An arginine sits among acidic and hydrophobic side chains on a helical face of a bacterial YCII-related domain-containing protein, the target of this antibody Fv. Every structure here is a model, and every verdict on binding is a prediction drawn from it, not a measurement.

Target: MKFFLIELEYLVPLEKLDQAVPAHREFLQTLYDIGTLLLSGPKEPRNGGMIIAKSISLEKISETMKEDPFAKLGYANYKYTEFHPVKHQTFLKSWLES

Starting antibody: VH: EVQLVESGGGLVQPGGSLRLSCAASGFTSSDYYYHWVRQAPGKGLEWVASIEPDESYISYADSVKGRFTISADTSKNTAYLQMNSLRAEDTAVYYCARGIQTSGGYTTGYLAYWGQGTLVTVSS VL: DIQMTQSPSSLSASVGDRVTITCRASQSIFIFLAWYQQKPGKAPKLLIYSASKLQSGVPSRFSGSRSGTDFTLTISSLQPEDFATYYCQQGFLFPLTFGQGTKVEIK

Modelled complex:
Amino acid sequence: MKFFLIELEYLVPLEKLDQAVPAHREFLQTLYDIGTLLLSGPKEPRNGGMIIAKSISLEKISETMKEDPFAKLGYANYKYTEFHPVKHQTFLKSWLES
Amino acid sequence: EVQLVESGGGLVQPGGSLRLSCAASGFTSSDYYYHWVRQAPGKGLEWVASIEPDESYISYADSVKGRFTISADTSKNTAYLQMNSLRAEDTAVYYCARGIQTSGGYTTGYLAYWGQGTLVTVSS
Amino acid sequence: DIQMTQSPSSLSASVGDRVTITCRASQSIFIFLAWYQQKPGKAPKLLIYSASKLQSGVPSRFSGSRSGTDFTLTISSLQPEDFATYYCQQGFLFPLTFGQGTKVEIK
């Protein structure tokens, strides 16, 4: 199991992006439901977003994220950084090991 | 069992104001979006406004922007629609609606739960 | 805004008939389409979401399908309680938009 920080950079004005936010959140919910995502949210300032995910590979998680409405519309770029969570709060153990 | 109950409809003169309420009960999470959808007599459905309960997302139809304000109070499980500068074309039954509830969460773009509607009549 | 064009605007059919209602989106909405049934004096009822997924408690005679931007609601064997107006709705982009409705009358 590998762990990724996924950074989104918004490519369109927030007014246009906000039209697709409900569909984007619905897509993310499907990934939360199967345990792929730990957490997500907009950056401050709101020029993009951050997602913490797990996957067997970069190839798999990047292919999965192509189904994001933001990706389908060309509204965001995605940057993937793999990291190793060697230290964590104990309440995260179940997500990290499942 | 989930339930949505609208209130606050009535007869008002053009230029007047009304405040609609949508009381929610039986939902497993407060995170569900509230939607207002209206239907003029003998006409189809028109989306009016949506709000995420923490107010991090709010959207309005062009026909109501600047006149209507949607809000939510998560402590009361209630959404509101403040309607100002009412016009004859705002005459409709106003429905409150919320998304699909699933075992892993819910959706926001599909309207699974509807209230009974409240009638707003704008007439001189 | 995404326009949803429904056809026909009305139809009459007999109990047991196969009924088909179509809805066309003005641009791609992928699978983000819902179908609603509304009886006179009642709130709409969700039938189908995500183009083809049947909502809980909805009879299996209702089904949905998609071909590109064209969406179809099918009632395989029309029942007397299916007299209603049907709406499609896209849930992909705000503003959320509905088709103009299809009134189904039973002969």
């Amino acid at each position: 199991m590998k762990f990724f920080l996924i950074e989104l950079e918004y490519l369109v004005p927030l007014e246009k992006l906000d039209q697709a936010v409900p569909a984007h959140r619905e897509f993310l919910q499907t990934l939360y439901d199967i345990g792929t995502l730990l957490l997500s949210g907009p950056k401050e300032p709101r020029n993009g977003g951050m997602i913490i995910a797990k996957s067997i590979s970069l190839e798999k998680i990047s292919e999965t994220m192509k189904e994001d409405p933001f990706a389908k519309l060309g509204y965001a770029n995605y940057k993937y950084t793999e990291f190793h969570p060697v230290k964590h709060q104990t309440f995260l153990k179940s997500w990290l090991e499942s | 069992e989930v339930q949505l109950v609208e209130s606050g409809g009535g007869l008002v003169q053009p230029g007047g104001s009304l405040r609609l309420s949508c009381a929610a009960s039986g939902f497993t999470s407060s995170d569900y979006y509230y939607h207002w959808v209206r239907q003029a007599p003998g006409k189809g459905l028109e989306w009016v406004a949506s709000i995420e309960p923490d107010e991090s997302y709010i959207s309005y139809a062009d026909s109501v922007k600047g006149r209507f304000t949607i809000s939510a109070d998560t402590s009361k499980n209630t959404a509101y629609l403040q309607m100002n500068s009412l016009r004859a074309e705002d005459t409709a039954v106003y429905y409150c609606a919320r998304g699909i509830q699933t075992s892993g969460g819910y959706t926001t773009g599909y309207l699974a739960y509807w209230g009974q509607g409240t009638l707003v009549t704008v007439s001189s | 805004d995404i326009q949803m064009t429904q056809s026909p605007s009305s139809l009459s059919a007999s109990v047991g008939d196969r009924v088909t209602i179509t809805c066309r989106a003005s641009q791609s909405i992928f699978i983000f389409l819902a179908w609603y049934q509304q009886k006179p004096g009642k709130a709409p009822k969700l039938l189908i979401y995500s183009a083809s997924k049947l909502q809980s408690g909805v009879p299996s005679r209702f089904s949905g399908s998609r071909s590109g931007t064209d969406f179809t609601l099918t009632i395989s064997s029309l029942q007397p309680e299916d007299f209603a107006t049907y709406y499609c709705q896209q849930g992909f982009l705000f503003p959320l938009t509905f088709g103009q409705g299809t009134k189904v009358e039973i002969k």

H: and L: mark heavy- and light-chain residues, numbered sequentially along each chain; unprefixed residues, such as that arginine, R25, are the target's. Each step is compared with the parent sequence, the best design so far.

Problem 1. Is pairing H:Y110V in CDR-H3 with L:F92Y in CDR-L3 bad news for predicted binding?

Solution. Yes, very bad news. In the parent, H:Y110 grazes E26, and L:F92 rests against A23, P69 and L73. The variant cannot be placed reliably on the target, so neither swap can be singled out.

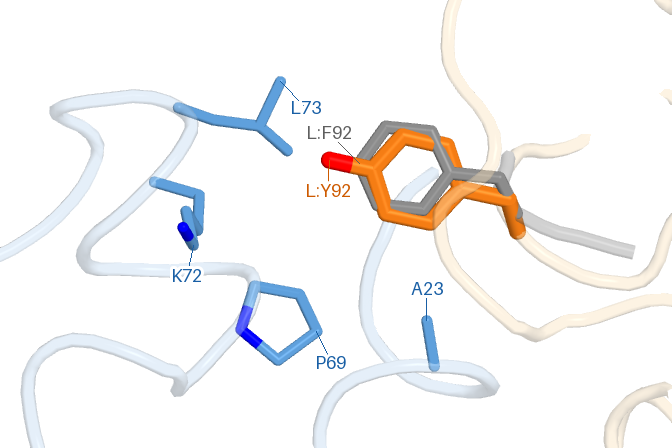
L:F92Y beside A23, P69, K72 and L73, with the old side chain gray, the new one orange and target residues blue. Here and below, any dashes link polar atoms that lie close in one sampled model; the text goes by what most predictions agree on, which may be fewer bonds.

Problem 2. Is predicted binding lower or higher after H:G109I in CDR-H3?

Solution. Much higher. Glycine makes no lasting contact, whereas isoleucine lies against P22 and E26, and the neighboring H:T108 backbone gains a hydrogen bond to E26. The branched side chain probably fills empty space and steadies the loop. This becomes the parent sequence.

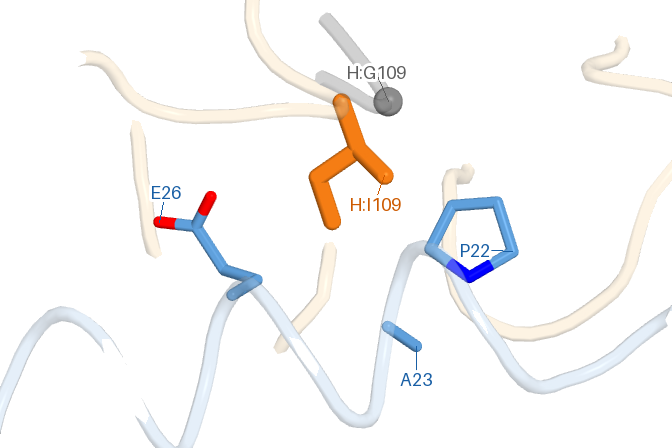
H:G109I with P22, A23 and E26.

Problem 3. Would H:Y57D in CDR-H2 make the modeled binder better?

Solution. Probably not; it looks much worse. Tyrosine covers V21, while aspartate finds no stable partner. A short, charged group is a poor cover for a hydrophobic surface, and nearby D18 may repel it.

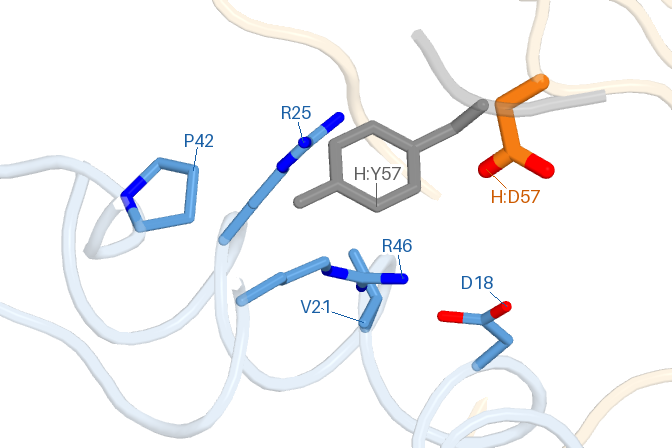
H:Y57D with D18, V21, R25 and R46.

Problem 4. Should H:T108K in CDR-H3 count as a predicted downgrade?

Solution. Yes, a large one. Lysine keeps the P22 contact and the backbone hydrogen bond to E26, but loses threonine's bond to the P22 backbone. It also lies against R25, where another positive charge is probably unwelcome.

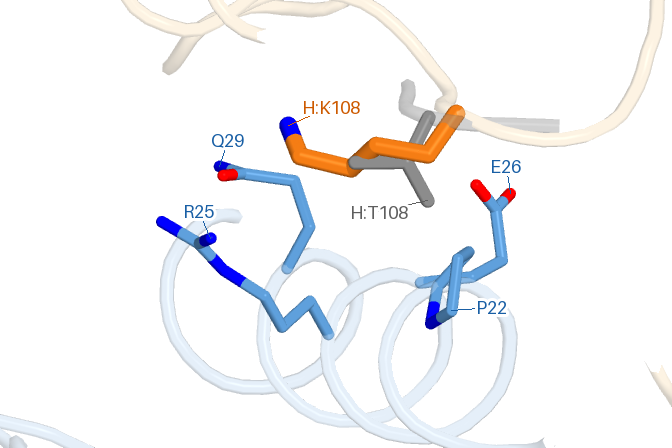
H:T108K with P22, R25 and E26.

Problem 5. Does H:G105N in CDR-H3 spell trouble for predicted binding?

Solution. Yes, it does. Glycine only brushes Q29 and D33. Asparagine settles against Q29, and H:S103 gains a hydrogen bond to D33, but backbone bonds disappear from H:G104 to Q29 and D33 and from H:T108 to E26. The loop may need glycine's flexibility here.

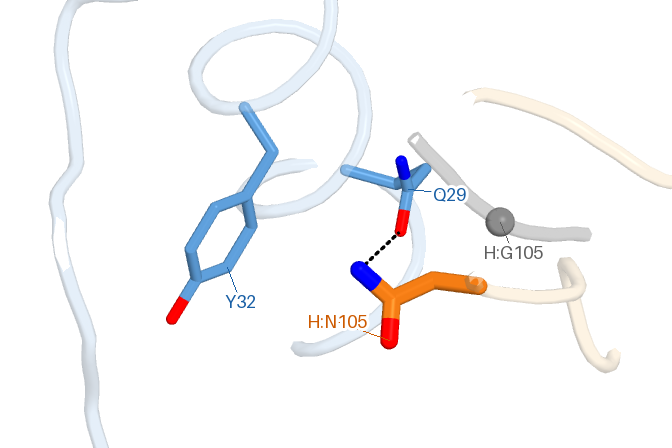
H:G105N with Q29 and Y32.

Problem 6. Does computed binding fall or rise with H:E52Q in CDR-H2 plus L:F92V?

Solution. It falls. The H:E52 salt bridge to R25 becomes a neutral hydrogen bond, and valine is too short to reach P69 and L73 as phenylalanine does. L:F30 picks up L73, while L:F32 loses A23. Either swap could be responsible.

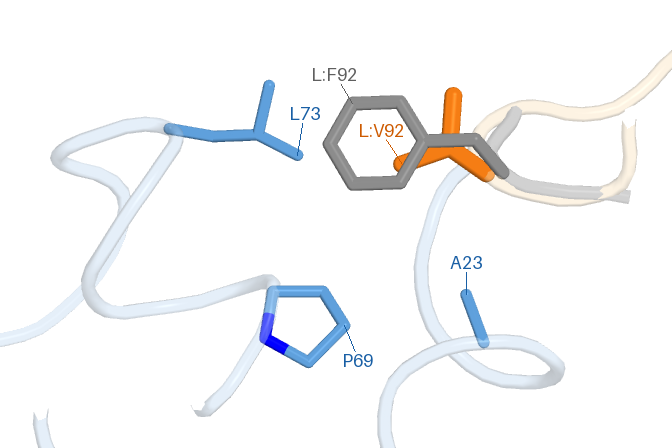
L:F92V with A23, P69 and L73.

Problem 7. Would H:S56Y in CDR-H2 together with L:F92M improve the modeled binder?

Solution. Probably not; it looks worse. Serine skims R25, whereas tyrosine reaches P42, and methionine preserves the contacts with P69 and L73. These contacts do not explain the decline.

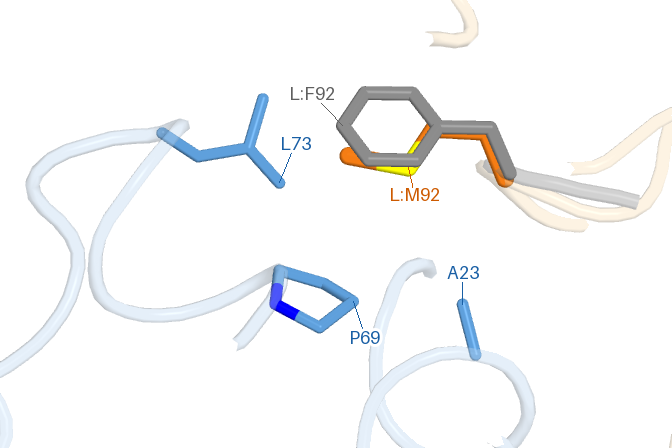
L:F92M with A23, P69 and L73.

Problem 8. Is H:Y57R a predicted downgrade from the parent sequence?

Solution. Yes, a downgrade. Arginine retains the V21 contact and forms a salt bridge with D18, but approaches the positive R25 and R46. In CDR-H3, H:T102 loses its hydrogen bond to D33, and H:G104 its bonds to Q29 and D33. With step 3, this suggests that a neutral ring suits these mixed charges better than either charge does.

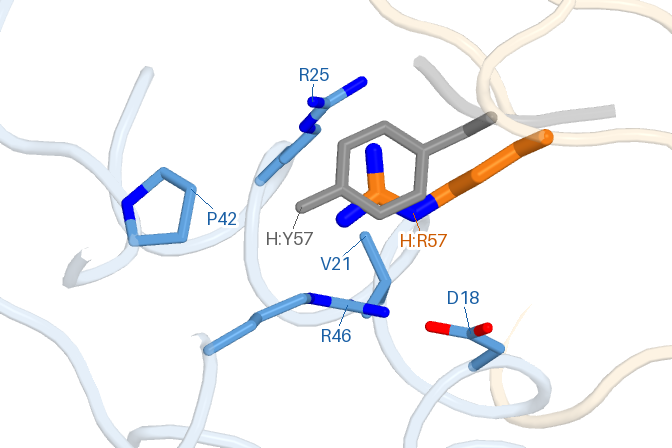
H:Y57R with D18, V21, R25 and R46.

Problem 9. Are H:Y106S in CDR-H3 and L:F30H in CDR-L1 together bad news for predicted binding?

Solution. Yes, they are. Histidine still leans on K72, while serine gives up tyrosine's faint touch on Q29. The same backbone bonds vanish as in step 5, hinting at a shifted CDR-H3, though the swaps cannot be separated.

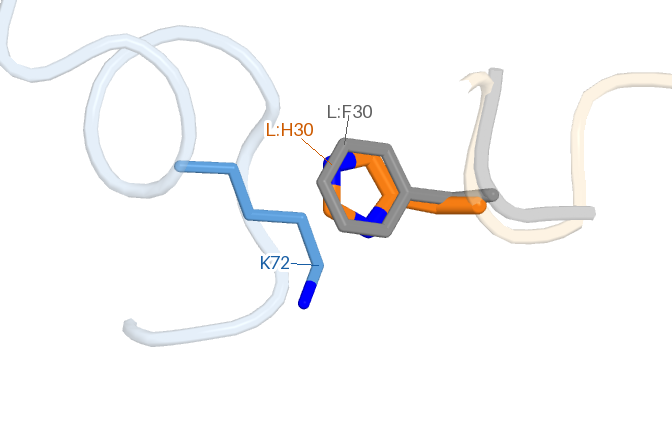
L:F30H with K72.

Problem 10. Is expected binding lower or higher after H:E55D in CDR-H2 and L:F94L in CDR-L3?

Solution. Higher. Neither acid at H:55 holds a steady contact in this comparison, and leucine keeps phenylalanine's backbone bond to Q19 and its contacts with Q19 and P22. Elsewhere, H:Y33 settles against R25 and H:T108 adds hydrogen bonds to E26, perhaps outweighing the loss of the H:E52 salt bridge. Both swaps carry forward, sharing the credit.

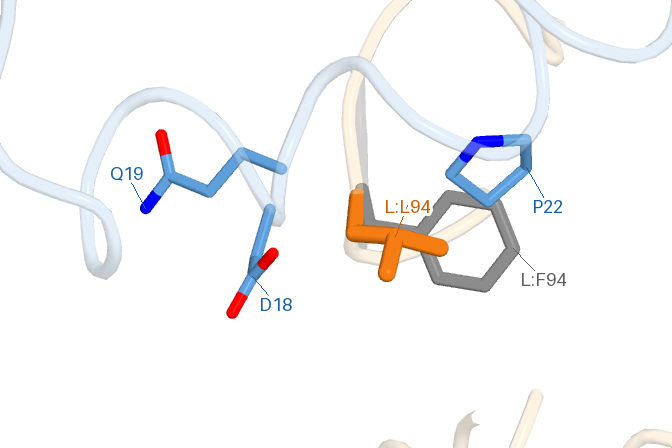
L:F94L with D18, Q19 and P22.

Problem 11. Would H:G104T in CDR-H3 with L:L33F in CDR-L1 make the modeled binder better?

Solution. Probably, yes. Glycine bonds to Q29 and D33 through its backbone alone. Threonine keeps the backbone bond to D33, offers its hydroxyl to Q29 and D33, and touches Y32, although H:S103 loses a bond to the D33 backbone. Neither residue at L:33 engages the target, so threonine is the likelier, but unproven, cause. Both join the parent sequence.

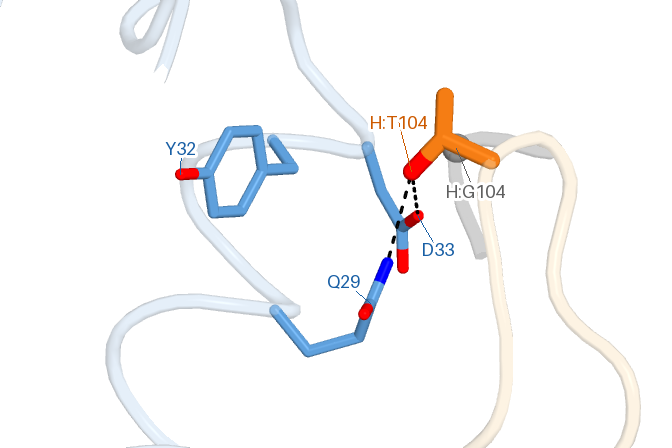
H:G104T with Q29, Y32 and D33.

Problem 12. Should H:Y32F in CDR-H1 with H:I109Y be considered a predicted downgrade?

Solution. Yes, a steep one. H:32 has no lasting target contact either way. Tyrosine at H:109 keeps P22 but loses E26, while H:T102 moves from D33 to Q29 and H:Y57 leaves P22. The H:E52 salt bridge returns without rescuing the design. The ring may be too bulky, though H:Y32F could contribute.

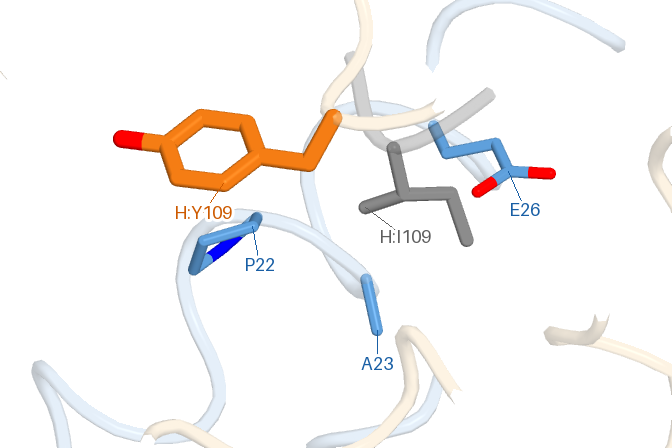
H:I109Y with P22, A23 and E26.

Problem 13. Is L:F30M bad news for computed binding?

Solution. No, neither good nor bad. Methionine lies along K72, as phenylalanine does, and also reaches E67. An aromatic ring seems unnecessary here, but the parent sequence stays.

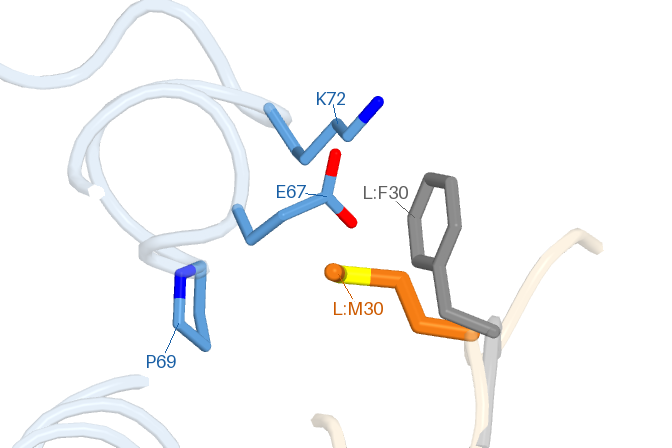
L:F30M with E67, P69 and K72.

Problem 14. Is predicted binding lower or higher after H:T107S in CDR-H3?

Solution. Neither; essentially the same. Threonine rests against E26, whereas serine hydrogen-bonds to it, and H:T108 loses touch with R25. Gain and loss may cancel, and the swap is not kept.

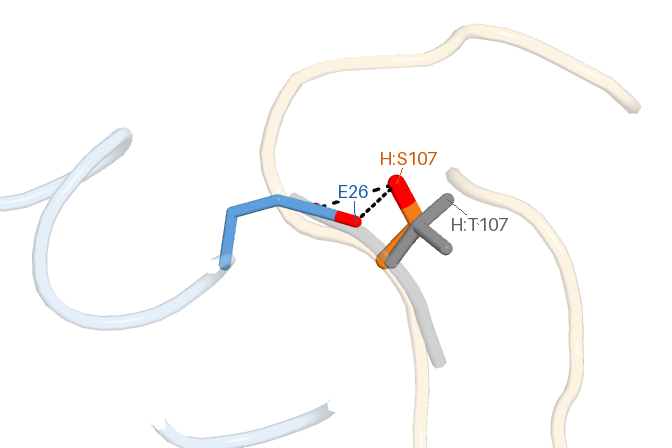
H:T107S with E26.

Problem 15. Would L:F32V in CDR-L1 improve the modeled binder?

Solution. Probably not; it looks far worse. Phenylalanine spans A23, E26 and P69, while valine scarcely reaches A23. H:T104 and H:T108 also lose bonds to D33 and E26, although the H:E52 salt bridge reappears. The ring probably both fills this space and supports CDR-H3.

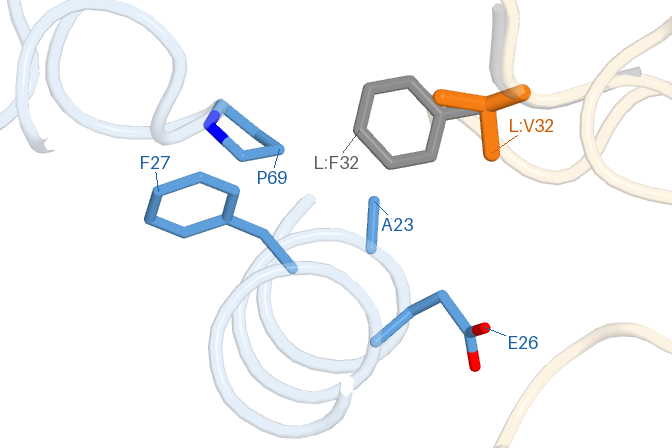
L:F32V with A23, E26, F27 and P69.

Problem 16. Is H:S103P with H:T107S, both in CDR-H3, a predicted downgrade?

Solution. No, essentially a lateral move. Proline sits against D33, which serine only grazes, and H:T107S repeats the exchange seen in step 14. Since that swap alone is neutral, proline appears tolerated. Neither is kept.

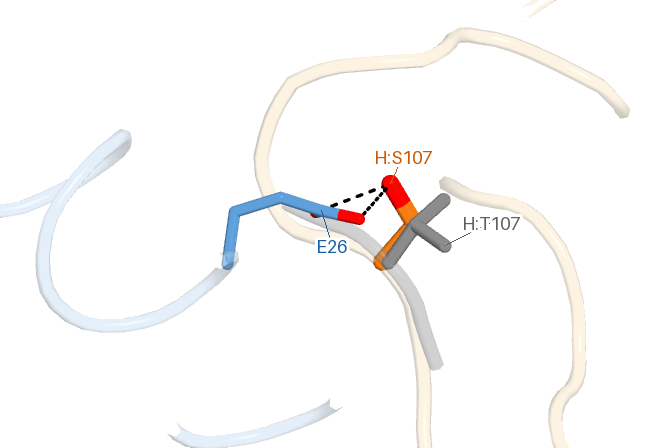
H:T107S with E26.

The best design is the one from step 11, carrying H:E55D, H:G104T, H:G109I, L:L33F and L:F94L. It is predicted to bind far better than the start, with a confidently modeled interface.

Final antibody: VH: EVQLVESGGGLVQPGGSLRLSCAASGFTSSDYYYHWVRQAPGKGLEWVASIEPDDSYISYADSVKGRFTISADTSKNTAYLQMNSLRAEDTAVYYCARGIQTSTGYTTIYLAYWGQGTLVTVSS VL: DIQMTQSPSSLSASVGDRVTITCRASQSIFIFFAWYQQKPGKAPKLLIYSASKLQSGVPSRFSGSRSGTDFTLTISSLQPEDFATYYCQQGFLLPLTFGQGTKVEIK

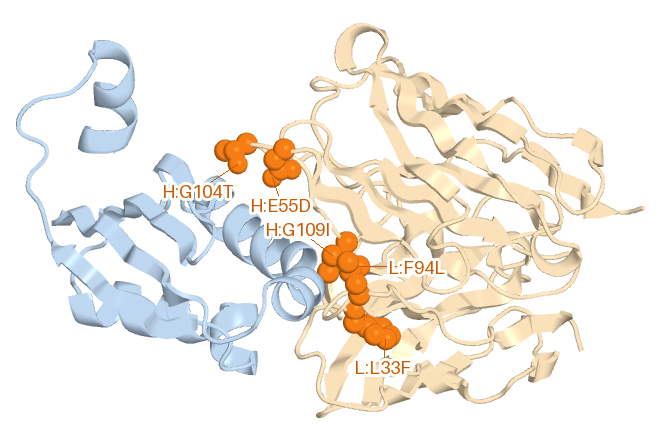
The whole final complex, with the target pale blue, the binder pale orange and side chains that differ from the start as orange spheres.

For this target, the predictions favor hydrophobic cover of fitting size: isoleucine at H:109 against P22 and E26, tyrosine at H:57 over V21, and phenylalanine at L:32 across A23, E26 and P69. Phenylalanine at L:92 also seems worth keeping, though it is only ever changed alongside another residue.

Along the polar stretch of E26, Q29 and D33, they favor small hydrogen-bonding side chains, with threonine at H:108 and probably H:104, and a flexible glycine at H:105. R25 meets H:Y33 and, in the final model, forms a salt bridge with H:D55; the bridge from H:E52 appears dispensable. L:30, H:103 and H:107 allow some variation.

The predictions argue against either charge at H:57, lysine at H:108, a small side chain at L:32, probably a bulky ring at H:109, and new contacts that come at the cost of CDR-H3's backbone hydrogen bonds.